Substitutions in a minibinder designed against ribonuclease VapC

The target was the bacterial ribonuclease VapC.

Target sequence: MHSRVASLHARQVTGERVSPALVDTDILINFLRGRESARAFLAALSDQETPHVSVVSVAELYAGMRPSEEVATRDLIDCMVVLPITSEIAELAGRLKQETKGYALELDDCFIAATALIHSLRLATKNTRHYPFEDLDVTSPGNL

Starting binder sequence: MTEEERAEERAEFARFLMKKLIFLIATIRILIEELERAEEEGDSEEEIEEIEDKLEDVIFSAYTIYRELAEAAAQ

Modelled complex:
Amino acid sequence: MHSRVASLHARQVTGERVSPALVDTDILINFLRGRESARAFLAALSDQETPHVSVVSVAELYAGMRPSEEVATRDLIDCMVVLPITSEIAELAGRLKQETKGYALELDDCFIAATALIHSLRLATKNTRHYPFEDLDVTSPGNL
Amino acid sequence: MTEEERAEERAEFARFLMKKLIFLIATIRILIEELERAEEEGDSEEEIEEIEDKLEDVIFSAYTIYRELAEAAAQ
């Protein structure tokens, strides 16, 4: 077996990797509910790097989970980098909410968008229309 | 690269493998629940076999990651 450390090192040194992803709540729910497109997407992402998740999505997962999903939910969260809401993220989220009044965008979505922007992450979501921000790189399952 | 930098790179790769293993374990749990549901609901033998095949593939992937971690720890 060739060293996987050398392979990962070479890729990082060359700068060929795509930006890391922040995974939106809808993809995570679909994974927990057994949806194949979400499983395939997260599997492909996890092969390349550790995915990121906002604490907003963590809260949404626990709020909506079925009792039988608790262990899998905890494991899914544990395999990601959980990002907190900082004052900078909160300020940007508020500004985004103000800018999108015509879209009826919820503040939770603005927190997630702001997290991706502040951390220079691409946002993975099934609901690309929820994030009409020019500076935000938004992808959906199947774009990998 | 310094010895300290090389050691941190190995640690980062091990942490990456550990998180990937946790993801595969979560996948196994979901597939087992799907298999149980499919059997209870009387899904076709073909549908059940598809879930079983996915489960087998994920288990082999998890075992491979585990072996890589075990070999790294032995060094």

All structures and binding outcomes described here were predicted by computation, and none was measured experimentally.

The first variant changed the binder's phenylalanine 13 to valine and lysine 19 to threonine, and predicted binding was greatly reduced. Both residues lay on the binder's first helix. Lys19 had rested against target Thr50 and Cys79 and hydrogen-bonded to the backbone of Asp78, whereas the shorter threonine reached only Cys79. Val13 lost the phenylalanine's contact with target Val5. The starting design remained the current lead.

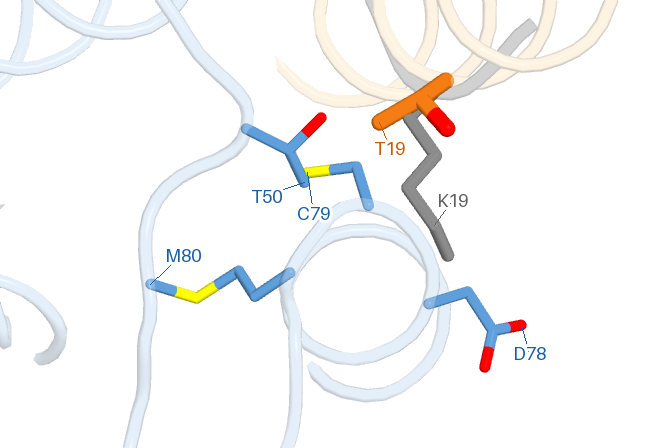
Lysine 19 to threonine beside target Thr50, Asp78, Cys79 and Met80, with the old side chain gray, the new one orange and target residues blue. Dashes in these pictures mark polar contacts in a single prediction; a bond that most other predictions lack is treated as absent in the text.

Substituting glutamate 9 to aspartate, isoleucine 22 to threonine, arginine 29 to leucine and glutamate 34 to lysine was predicted to be severely damaging. No reliable binding arrangement emerged. In the current lead, Ile22 lay against target Asp75, Asp78 and Cys79, and Arg29 formed a salt bridge with Asp75. Leucine cannot make that bridge, although the other substitutions may also have contributed.

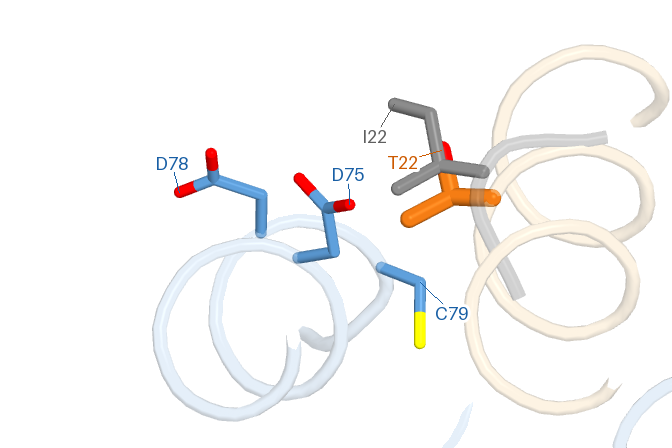
Isoleucine 22 to threonine, superimposed on the earlier pose, near target Asp75, Asp78 and Cys79.

With glutamate 9 to arginine, phenylalanine 13 to arginine, arginine 29 to histidine and glutamate 68 to glutamine, predicted binding was essentially unchanged. The binder shifted, and its contacts with target His9 and Val5 disappeared, suggesting that they mattered little. His29 stayed against target Val71 and replaced the salt bridge to Asp75 with a hydrogen bond. The variant was not adopted.

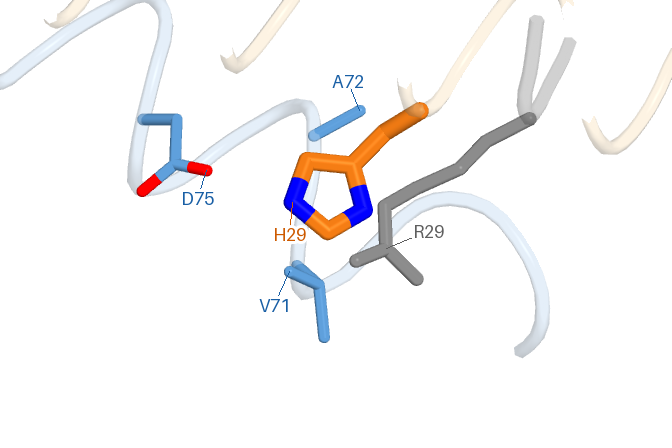
Arginine 29 to histidine with target Val71, Ala72 and Asp75.

Predicted binding was sharply reduced by phenylalanine 13 to leucine, phenylalanine 16 to glutamine, alanine 26 to arginine and isoleucine 30 to tryptophan. The complex could not be modelled with confidence. Ala26 and Ile30 had both faced target Phe31, where much larger side chains may not have fitted. Glutamine also removed the ring that had lain against target Leu8, Gln48 and Glu49.

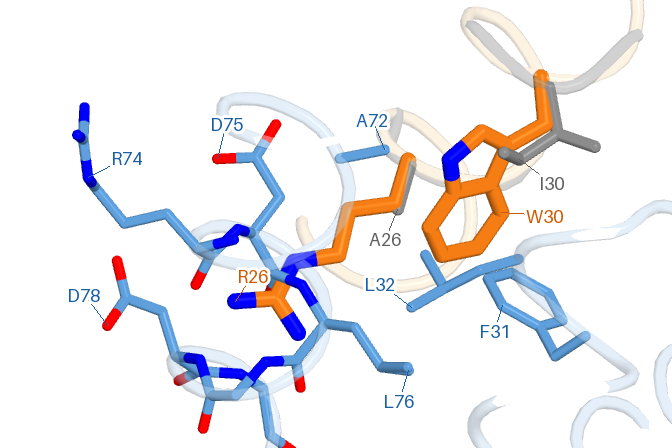
Isoleucine 30 to tryptophan and alanine 26 to arginine, superimposed on the earlier pose, near target Phe31, Leu32, Ala72 and Asp75.

Lysine 19 to methionine, together with glutamate 34 to glycine, was predicted to be damaging. Met19 preserved the contacts with target Thr50 and Cys79 but, lacking an amino group, lost the hydrogen bond to the Asp78 backbone. Binder Glu34 had only grazed the target, though glycine might have destabilized the helix.

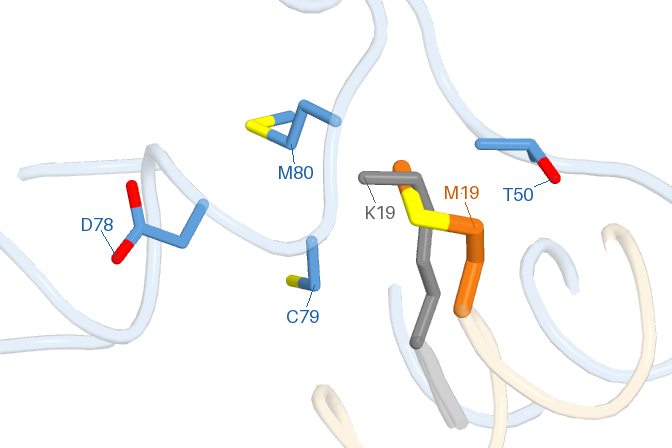
Lysine 19 to methionine with target Thr50, Asp78, Cys79 and Met80.

The pairing of phenylalanine 13 to tyrosine and glutamate 68 to methionine was predicted to be tolerated. The ring at position 13 moved from target Val5 to His9, while Met68, on the binder's second helix, brushed Val5. This edge of the interface again appeared permissive, and the current lead was retained.

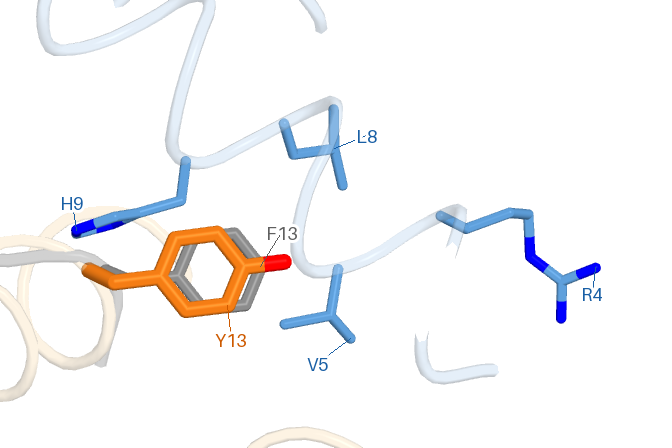
Phenylalanine 13 to tyrosine with target Arg4, Val5, Leu8 and His9.

When arginine 15 to phenylalanine was combined with isoleucine 30 to leucine, predicted binding was improved. Phe15 met target Val81, where arginine had made no lasting contact. Leu30 kept the hold on target Phe31 and Leu32 and also reached Arg39 and Ala72. Added nonpolar contact at either position could have outweighed the small losses at binder Ile22 and Ala26. This variant became the current lead.

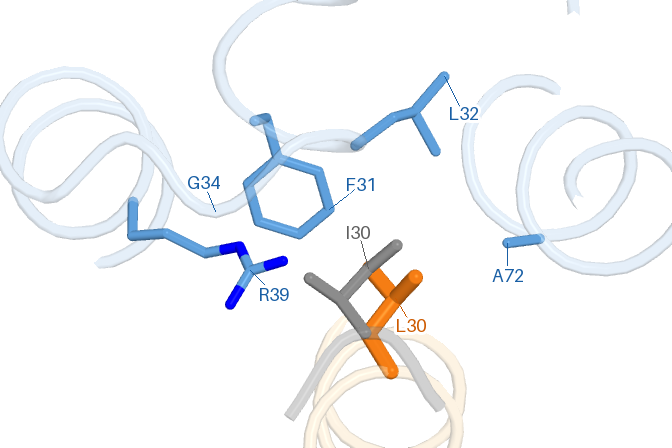
Isoleucine 30 to leucine with target Phe31, Leu32, Gly34, Arg39 and Ala72.

Changing threonine 27 to histidine and lysine 54 to glutamate reduced predicted binding. His27 settled against target Phe31 and Arg39, more contact than threonine had made. On the second helix, however, Glu54 lost the lysine's salt bridge to target Glu36 and found no new partner, which may have cost more than the histidine gained.

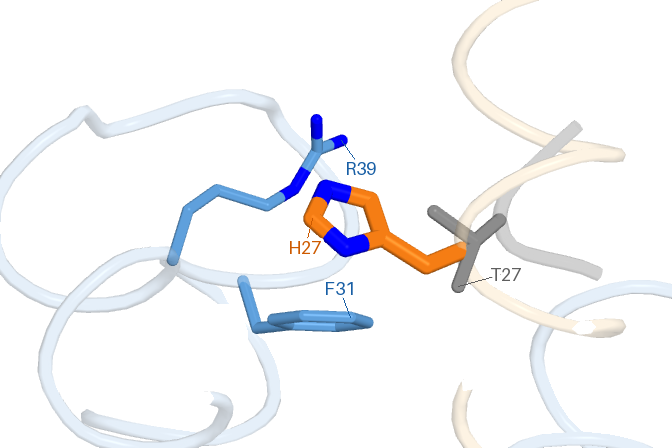
Threonine 27 to histidine with target Phe31 and Arg39.

A variant carrying lysine 19 to tyrosine, lysine 20 to glutamine, phenylalanine 23 to isoleucine and leucine 30 to tryptophan showed greatly reduced predicted binding. Its placement on the target was uncertain. Phe23 had occupied a largely nonpolar patch formed by target Phe31, Leu42, Ala43, Ser46 and Cys79, which isoleucine would probably fill less well. Lys19's backbone hydrogen bonds and Lys20's salt bridge to target Asp47 were also at stake, so no single cause could be assigned.

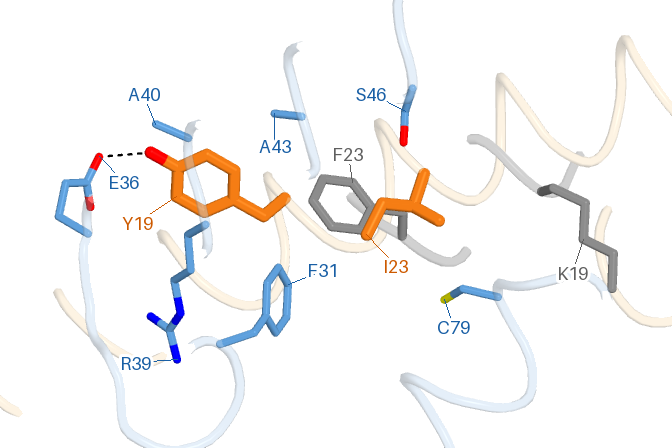
Phenylalanine 23 to isoleucine and lysine 19 to tyrosine, with target residues including Phe31, Ala43, Ser46 and Cys79.

Isoleucine 25 to serine with glutamate 34 to leucine was predicted to be strongly damaging. Binder Glu34 had formed a salt bridge with target Arg39 in the current lead, whereas Leu34 lay against target Gly34. Binder Leu30 also lost touch with Leu32 and Arg39, and Phe15 with Val81. Position 25 made no persistent contact in either form, pointing tentatively to the loss of an acidic partner for Arg39.

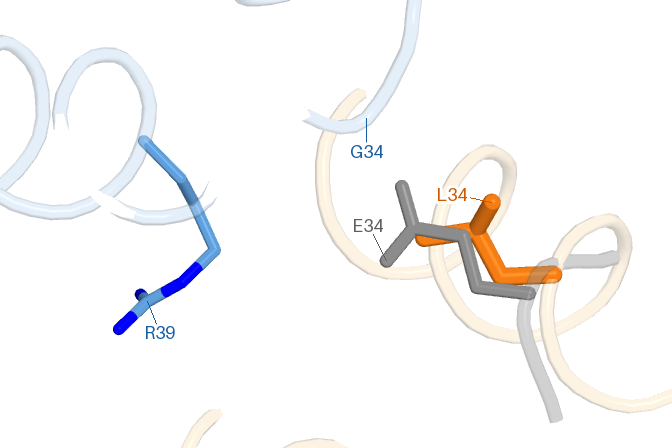
Glutamate 34 to leucine with target Gly34 and Arg39.

Lysine 20 to glutamine, phenylalanine 23 to methionine, arginine 29 to glutamate and glutamate 34 to tyrosine together reduced predicted binding drastically. No dependable complex was obtained. The substitutions removed the charges pairing with target Asp47, Asp75 and Arg39, and replaced the central aromatic ring. Glu29 would also have been expected to repel Asp75.

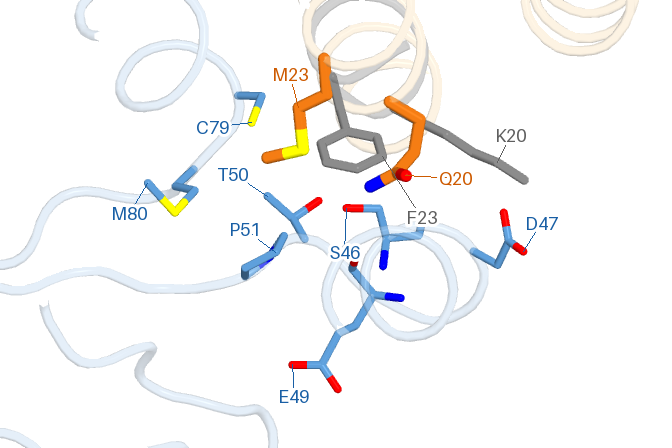
Phenylalanine 23 to methionine and lysine 20 to glutamine, superimposed on the earlier pose, near target Ser46, Asp47, Thr50 and Cys79.

The double substitution of arginine 29 to tyrosine and lysine 54 to tyrosine was predicted to be highly damaging. The binder had no well-defined position on the target. The original residues had formed salt bridges with target Asp75 and Glu36, respectively, and bulky neutral rings were probably poor replacements.

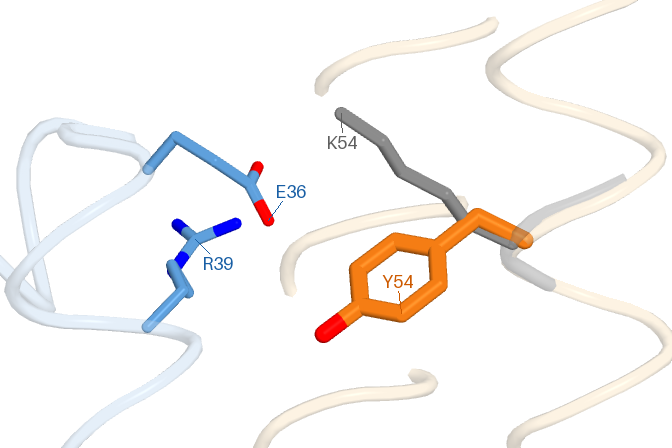
Lysine 54 to tyrosine, superimposed on the earlier pose, near target Glu36 and Arg39.

Predicted binding was much reduced after changing phenylalanine 15 to isoleucine, isoleucine 22 to valine, phenylalanine 23 to methionine and glutamate 34 to arginine. The modelled arrangement was unreliable. Smaller side chains presumably covered less of the target around Val81, Cys79 and Phe31, while Arg34 would have brought a like charge toward target Arg39.

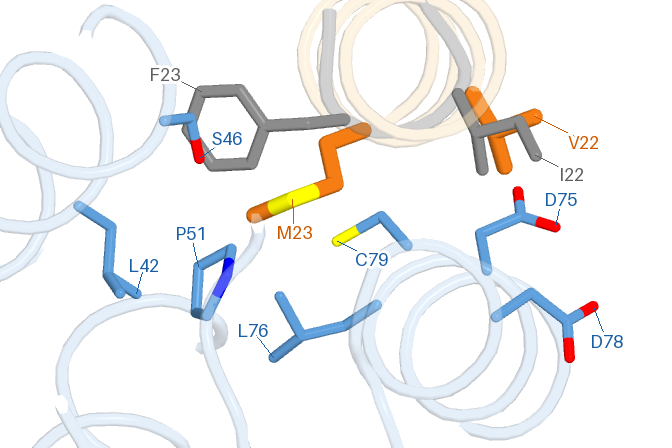
Phenylalanine 23 to methionine and isoleucine 22 to valine, superimposed on the earlier pose, near target Leu42, Ser46, Asp78 and Cys79.

The combination of threonine 27 to histidine, leucine 30 to valine, glutamate 34 to leucine and lysine 54 to glutamate was predicted to be advantageous. His27 lay against target Phe31 and Arg39, Val30 kept only Phe31, and Glu54 now formed a salt bridge with Arg39. Binder Leu31 also reached that arginine, although Phe15 lost Val81.

Three of these substitutions had appeared in variants with reduced predicted binding. Plausibly, Glu54 could take over Arg39 once Glu34 no longer competed for it, and the smaller valine may have made room for histidine. Neither idea was tested in isolation. All four substitutions were carried forward into the new current lead.

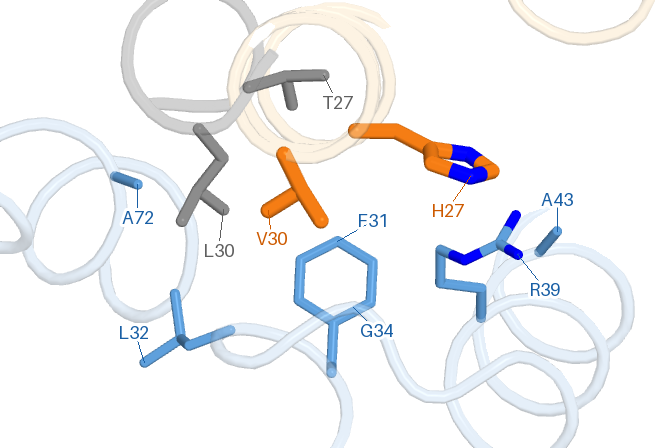
Leucine 30 to valine and threonine 27 to histidine, with target residues including Phe31, Leu32 and Arg39.

Threonine 2 to serine, isoleucine 22 to tyrosine, arginine 29 to histidine and tyrosine 63 to glutamate left predicted binding about unchanged. Tyr22 still covered target Asp78 and Cys79, and His29 still met Val71, but both lost Asp75. New contacts from binder Lys19 to the target Met80 backbone and from Ala26 to Leu76 may have compensated. Positions 2 and 63 stayed clear of the target, and the current lead stood.

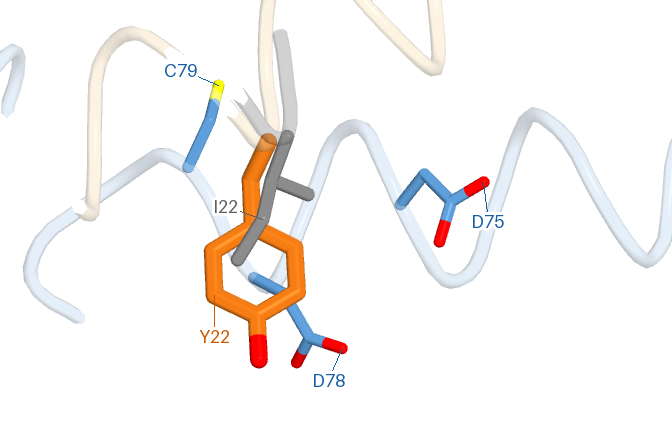
Isoleucine 22 to tyrosine with target Asp75, Asp78 and Cys79.

Phenylalanine 15 to valine and leucine 34 to tryptophan were together predicted to be damaging. Val15 lost a faint contact with target Thr50, and Trp34 skimmed target Arg33 instead of Gly34 and Arg39. Such marginal differences did not readily explain the result.

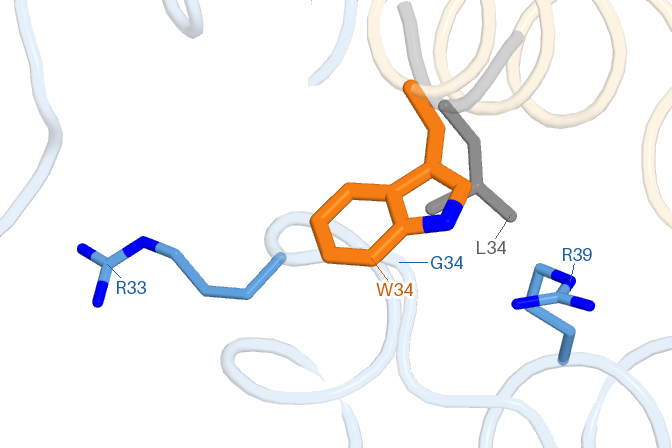
Leucine 34 to tryptophan with target Arg33, Gly34 and Arg39.

For isoleucine 25 to serine with alanine 72 to threonine, predicted binding was effectively unchanged. Ser25 hydrogen-bonded to target Asp75, but binder His27 lost Arg39, and Thr72 remained outside the interface. Serine's acceptance here suggested that it had not alone caused the earlier decline, although the background differed. Neither substitution was kept.

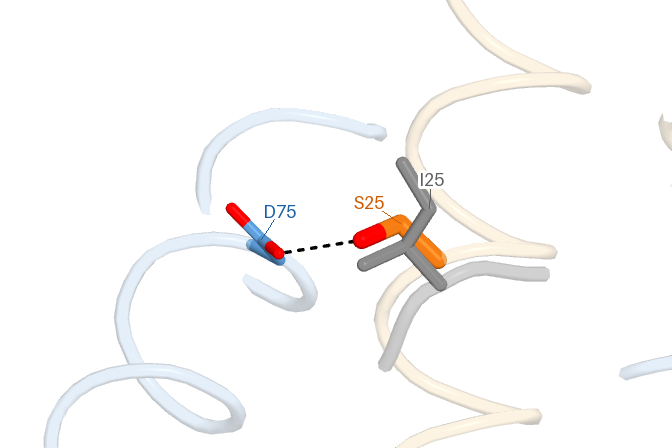
Isoleucine 25 to serine with target Asp75.

Substituting phenylalanine 13 to arginine, phenylalanine 23 to valine, leucine 34 to lysine and glutamate 68 to aspartate greatly reduced predicted binding. No convincing complex formed in the model. Positions 13 and 68 had already accepted other residues, so the likelier causes were valine underfilling the patch beside target Phe31 and lysine approaching target Arg39.

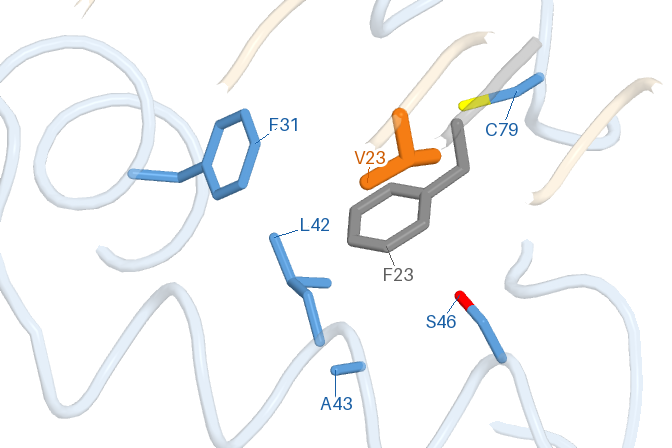
Phenylalanine 23 to valine with target Phe31, Leu42, Ala43, Ser46 and Cys79.

Phenylalanine 16 to histidine, phenylalanine 23 to isoleucine, arginine 29 to alanine and glutamate 68 to tyrosine were jointly predicted to be very damaging. The binder could not be placed reliably. Besides losing the Phe23 ring, it had a more polar residue facing target Gln48 and Glu49, and an alanine too short to engage Val71 or Asp75 as arginine had.

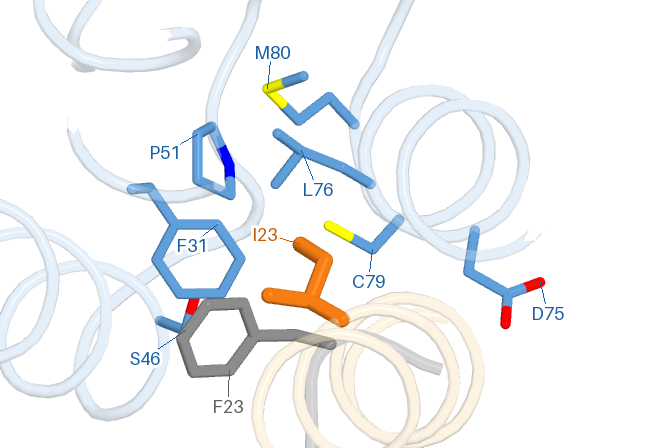
Phenylalanine 23 to isoleucine, superimposed on the earlier pose, near target Phe31, Ser46, Leu76 and Cys79.

The best design overall carried Phe15, His27, Val30, Leu34 and Glu54. Its predicted binding was greatly improved over the starting design, and its interface was modelled with confidence.

Final binder sequence: MTEEERAEERAEFAFFLMKKLIFLIAHIRVLIELLERAEEEGDSEEEIEEIEDELEDVIFSAYTIYRELAEAAAQ

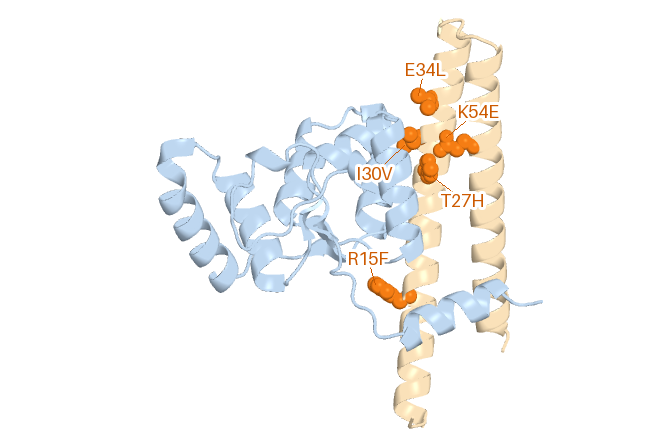
The final complex, with the target pale blue, the binder pale orange and side chains that differ from the start as orange spheres.

Overall, the predictions favored a binder whose first helix carried the interface, centered on Phe23 in the patch formed by target Phe31, Leu42, Ala43, Ser46 and Cys79. Every variant replacing that ring fared much worse, although always alongside other substitutions. Around it, the favored binder residues were Phe16 against target Gln48 and Glu49, a sizeable side chain at position 22 against Cys79, a small Ala26, and a medium aliphatic residue at position 30 against Phe31.

Among polar contacts, the predictions favored binder Lys19 for the target's Asp78 backbone, Lys20 for Asp47, and arginine at position 29 near Asp75, with histidine tolerated. Target Arg39 appeared best served by one acidic partner, with Glu54 succeeding only alongside His27, Val30 and Leu34. Positions 13 and 68 were permissive. The predictions argued against shrinking positions 22 or 23, placing tryptophan at 30, removing the charge at 19, or introducing a positive charge at 34 beside target Arg39.